Biochemist: The target is a nucleotidyl transferase of the AbiEii/AbiGii toxin family, from Pseudomonadota.

Its sequence: MRDFFELSAGDQEDLLETAAQTLGRPAYVLEKDIYVVWVLGAIFSAPIGDHITFKGGTSLSKVYRLIDRFSEDLDLTYDVRQMLQRAESEIPESSSQARRWTEEVRKQLPVWIEQIVAPLLGEAITAAGIKLDLEQEGDKLYLHYPPRTPASSYIQPRVLLEFGARSTGEPHARHPVTCDLVEAGLEGVSFPEANLAVMDVARTFWE

The starting 79-residue minibinder: MPFFLRGMTDEEIEAFYTREFQRLKKRRDELIAFFRQKGLPLDSPEARRALQAVQRQYETVAFNYMFFFEERERRRARQ

Where do they meet?

Structural biologist: Two binder helices face the target's I91–S94 loop, the helix after it, and nearby V80, R81, R166 and S167. Every residue I number 80 or higher is the target's; the rest are the binder's. All structures and outcomes here are predicted, not measured.

Biochemist: The start is our current lead. Does binding survive T18S intact?

Structural biologist: Yes, it's predicted to. T18, in helix 1, only grazes target S95, and serine makes no lasting contact, so there seems little to lose. The lead stays.

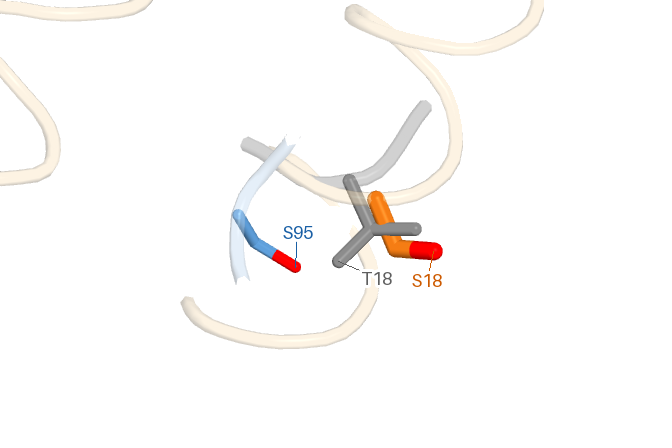
T18S beside target S95, with the old side chain gray, the new one orange and the target blue. Only one of the repeated predictions is pictured each time, with dashes for its possible hydrogen bonds; a bond that most other predictions lack is treated as absent in the text.

Biochemist: How does Y58F change affinity?

Structural biologist: It probably leaves it unchanged, so the lead stands. Without its hydroxyl, this helix 2 ring still rests against target I91 and E93 but cannot hydrogen-bond to the E93 backbone. Binder K25 picks up such a bond, perhaps compensating.

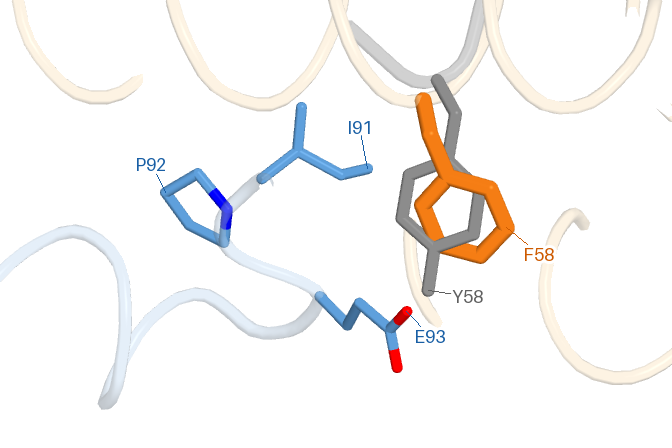
Y58F with target I91, P92 and E93.

Biochemist: What's the expected outcome of M66Q?

Structural biologist: Likely severely impaired. M66 nestles among target A98, W101, T102 and R166, while the mutant can't be placed reliably. Glutamine is similar in length, but its polar amide presumably resists burial there.

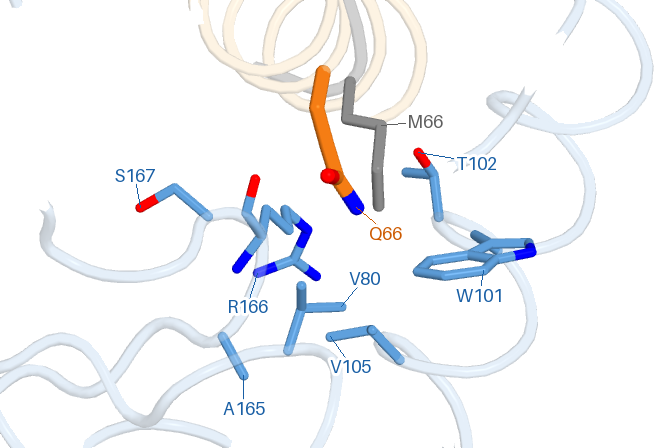
M66Q overlaid on the earlier design's pose, near target W101, T102 and R166.

Biochemist: Does Q55Y damage binding?

Structural biologist: It doesn't; predicted binding is stable. Q55 skims target S89 and I91, whereas tyrosine leans on I91 and hydrogen-bonds to the S89 backbone. Those contacts bring no clear gain, so Q55 remains.

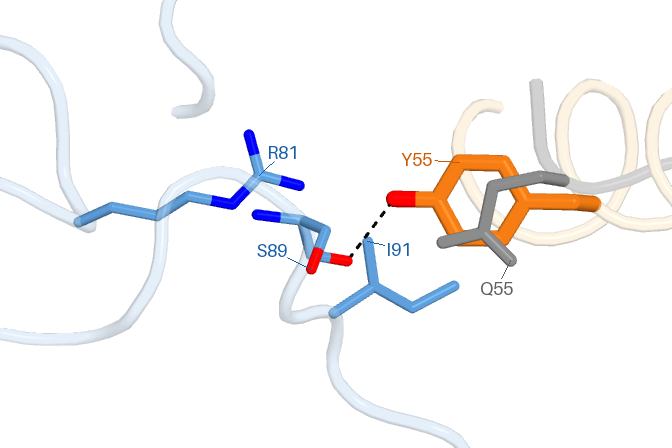
Q55Y with target R81, S89 and I91.

Biochemist: Does binding survive Y65A?

Structural biologist: Yes, and it's predicted to improve, making this the current lead. Y65 lies against target S95, A98 and R99, hydrogen-bonding to R99; alanine just brushes A98. Binder M66 now reaches P92 and F69 reaches A98, though R28 loses its salt bridge to E93. Removing the bulky ring may let its neighbours settle better.

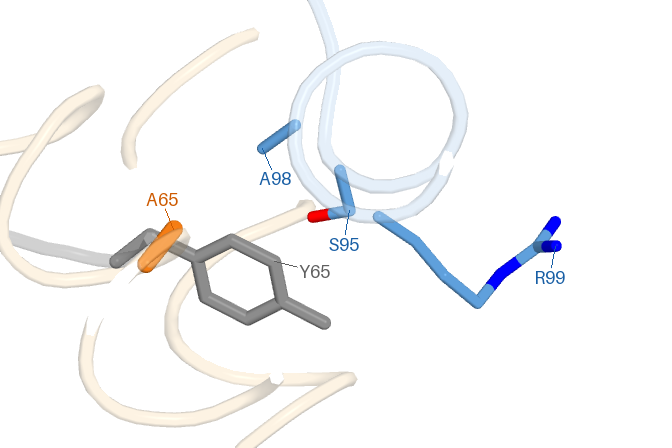
Y65A with target S95, A98 and R99.

Biochemist: How do E59Y and F63M together change affinity?

Structural biologist: They probably lower it. Tyrosine keeps the contact with target I91 and adds a hydrogen bond to the T168 backbone. But F63 spans V80, I91, P92 and R166 through T168, while methionine only grazes S167 and T168. Losing that ring may be the cost, though neither swap is isolated.

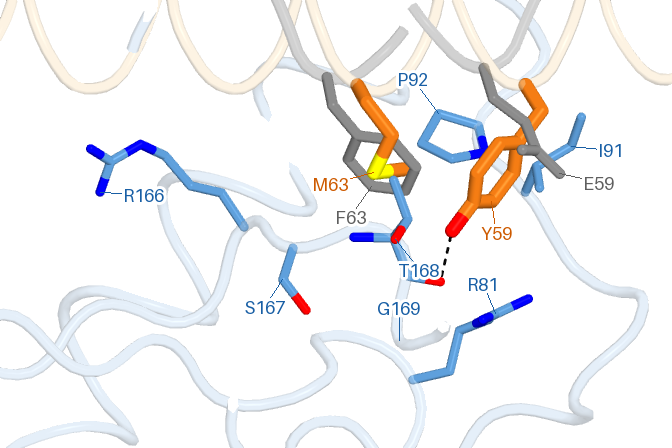
E59Y and F63M with target I91, P92, S167 and T168.

Biochemist: What's expected of F21H with A62W?

Structural biologist: Binding is likely much impaired, with no dependable bound arrangement. In the lead, F21 covers target E93, S94 and S95, and little A62 sits against P92. Histidine is more polar and tryptophan could crowd the loop; either might be responsible.

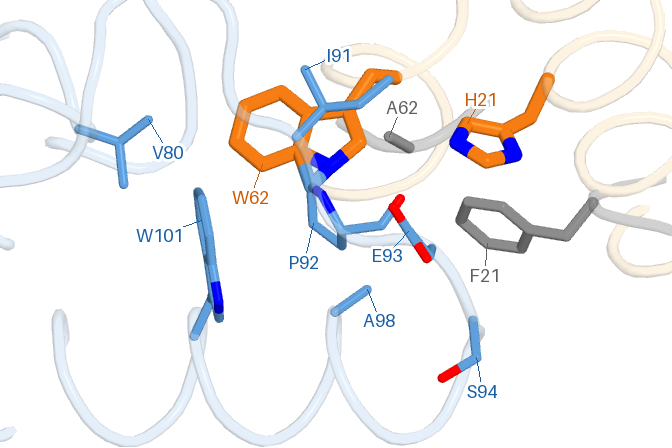
F21H and A62W with target P92, E93, S94 and W101.

Biochemist: Does F21Q alone damage binding?

Structural biologist: It does; predicted binding suffers badly, and no convincing complex emerges. A flexible amide apparently cannot replace the flat, nonpolar face lying across target E93 to S95.

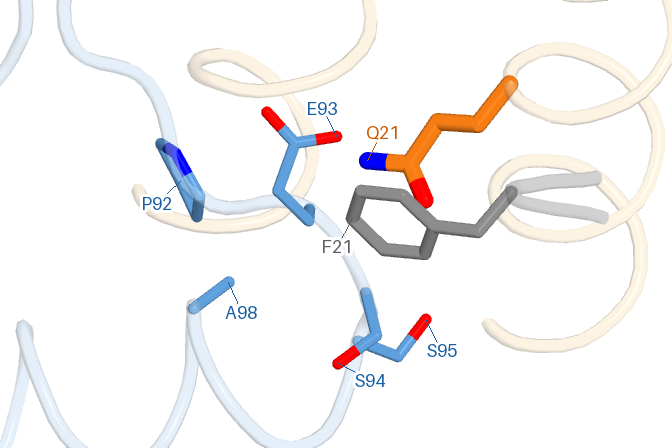
F21Q with target P92 through S95 and A98.

Biochemist: Does binding survive F21L?

Structural biologist: No, it's expected to weaken sharply, again without a trustworthy placement. Leucine is hydrophobic too, so the ring's breadth and shape probably matter against this loop.

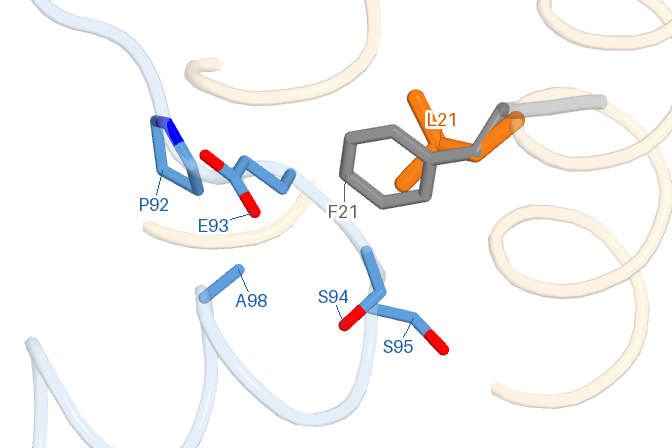
F21L with target P92 through S95 and A98.

Biochemist: How does F63L plus F69L change affinity?

Structural biologist: It probably lowers it greatly. F63 occupies the patch around target V80, I91 and P92, and F69 lies along the target helix from S95 to T102. Leucines may cover these surfaces poorly, but the mutant's position is too uncertain to show what each loses.

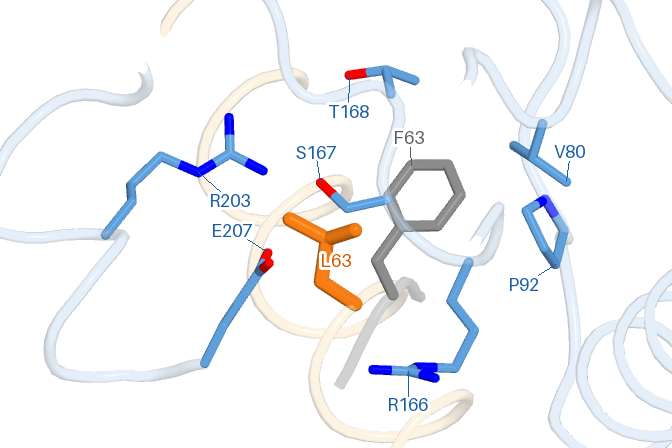
F63L overlaid on the earlier design's pose, near target V80, P92, R166 and S167.

Biochemist: What's the expected outcome of Y58L?

Structural biologist: Likely improved; it joins Y65A in the current lead. Tyrosine presses on target I91, which leucine scarcely reaches. Meanwhile binder K25 settles against E93, and R28 regains its salt bridge there. The benefit may therefore be indirect.

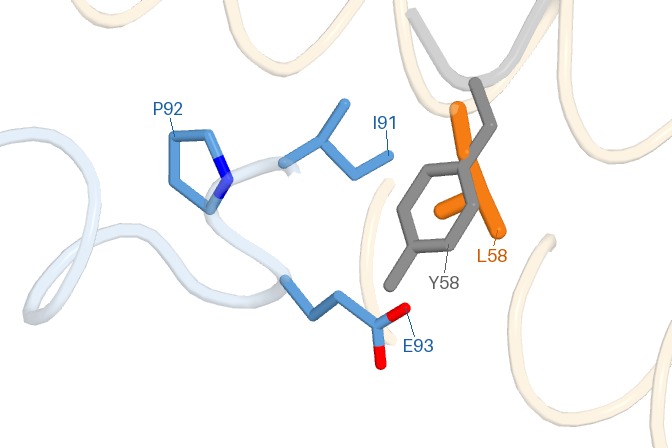
Y58L with target I91, P92 and E93.

Biochemist: Does F67Y damage binding?

Structural biologist: It doesn't; modelled binding holds steady. Either ring rests on target R166, and the hydroxyl finds no new partner. The lead is unchanged.

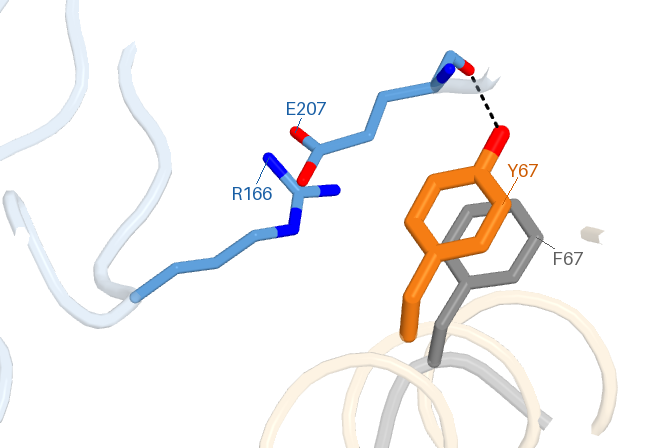
F67Y with target R166 and E207.

Biochemist: Does binding survive E59H intact?

Structural biologist: No, it's predicted to weaken. Histidine keeps the contact with target I91 and hydrogen-bonds to S167, but forfeits glutamate's salt bridge to R81. The charge pair seems worth more.

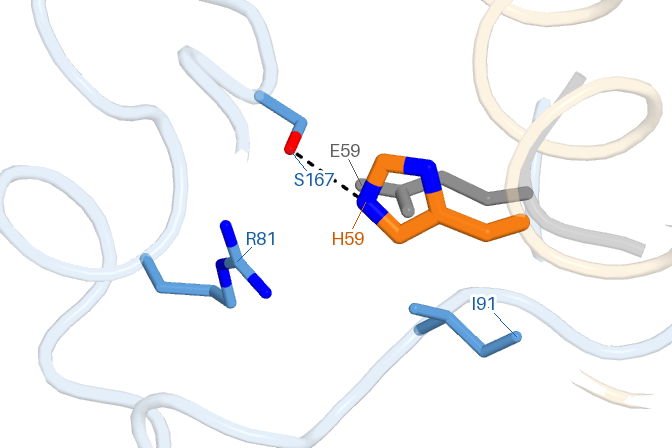
E59H with target R81, I91 and S167.

Biochemist: How do F63Q and M66F change affinity?

Structural biologist: They probably lower it substantially. Glutamine abandons F63's patch around target V80, I91 and P92 for a hydrogen bond to R203. F66 still meets P92, A98 and W101, adds V80 and R166, and loses the backbone hydrogen bond to T102. The whole binder shifts, and I can't assign the loss to either swap alone.

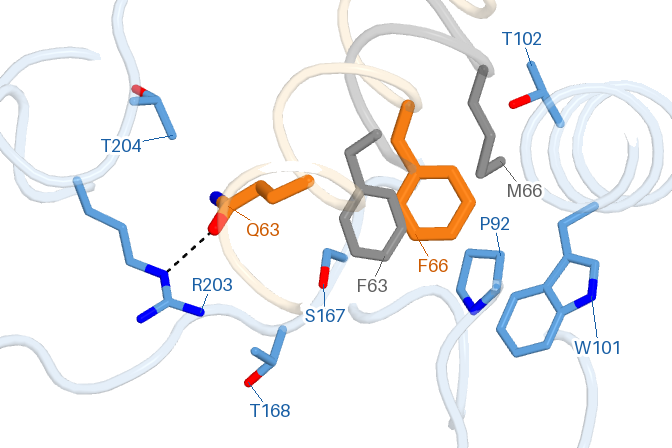
F63Q and M66F with target P92, W101, T102 and R203.

Biochemist: What's expected of A65T with F67D?

Structural biologist: Binding is likely improved, and both swaps enter the current lead. Threonine sits against target A98, which alanine hardly touches, and aspartate replaces ring contact with a salt bridge to R166. A snugger fit and complementary charge are both plausible, but their shares are unknown.

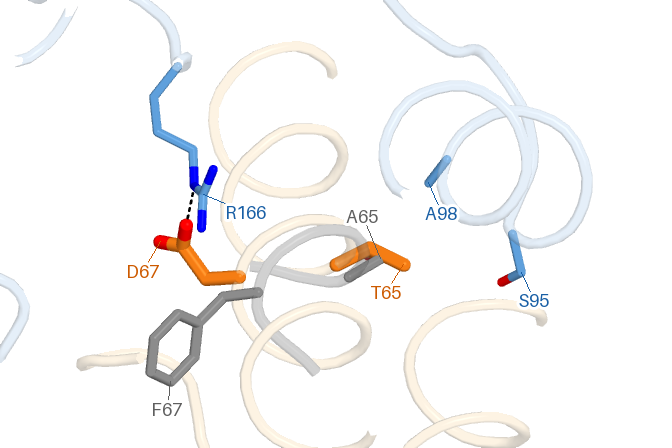
A65T and F67D with target S95, A98 and R166.

Biochemist: Does F21V damage binding?

Structural biologist: It does; predicted binding suffers heavily. Valine keeps target E93 but loses S94 and S95, and binder T18's backbone hydrogen bond to S95 goes too. It looks too short to span the loop.

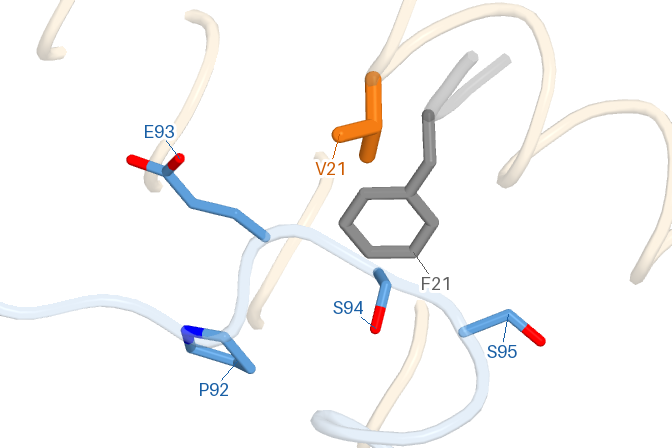
F21V with target P92 through S95.

Biochemist: Does binding survive F21L with F69L?

Structural biologist: No, it's expected to weaken. L21 loses target S95, L69 loses T102, and the backbone hydrogen bonds from T18 and M66 to those residues disappear. The drop is milder than for F21L alone on an earlier lead, so this background may be more forgiving.

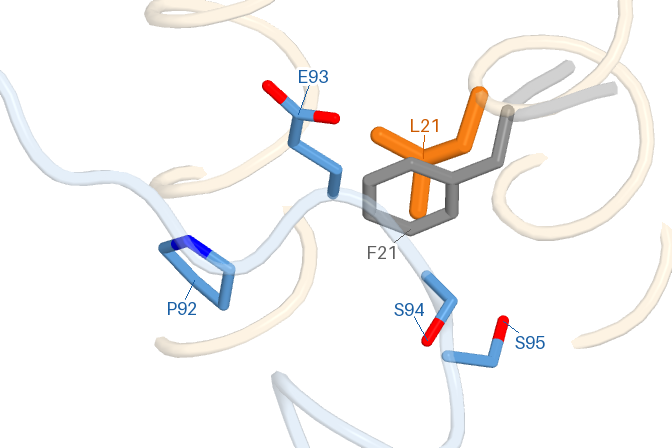
F21L with target P92, E93, S94 and S95.

Biochemist: How does F69L alone change affinity?

Structural biologist: It probably lowers it. Leucine retains target A98 and R99 but misses T102, and the same backbone hydrogen bonds vanish even with F21 present. That suggests the larger ring helps seat the binder along the target helix.

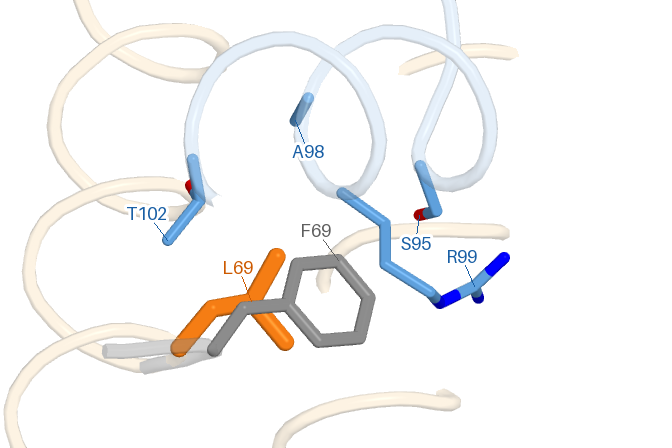
F69L with target S95, A98, R99 and T102.

Biochemist: Which design comes out best overall?

Structural biologist: The one carrying Y58L, Y65T and F67D relative to the start, which it is predicted to far outperform.

Its sequence: MPFFLRGMTDEEIEAFYTREFQRLKKRRDELIAFFRQKGLPLDSPEARRALQAVQRQLETVAFNTMDFFEERERRRARQ

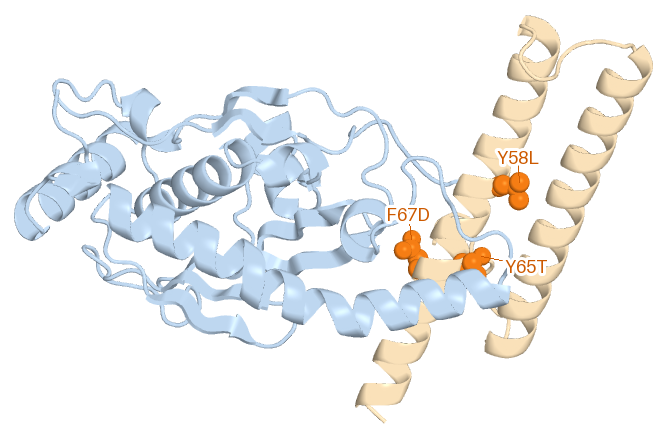
The final complex, with the target pale blue, the binder pale orange and side chains that differ from the start as orange spheres.

Biochemist: So what does this target want from a binder?

Structural biologist: The predictions favor a nonpolar centre with broad rings: F21 across target E93 to S95, F63 against V80, I91 and P92, and F69 along A98, R99 and T102. Between them, M66 fits against P92, A98 and W101. Single swaps support F21, M66 and F69; the case for F63, and for a small residue at 62, rests on double mutants.

Around that centre, they favor complementary charges: binder E59 with target R81, D67 and E70 with R166, and K25 and R28 beside E93. They prefer alanine or threonine to tyrosine at 65, and leucine at 58, while 18 and 55 tolerate the swaps tried. They argue against shrinking the central rings, putting polar side chains at 21 or 66, or giving up the acid at 59. An added hydrogen bond alone is no assurance of better predicted binding.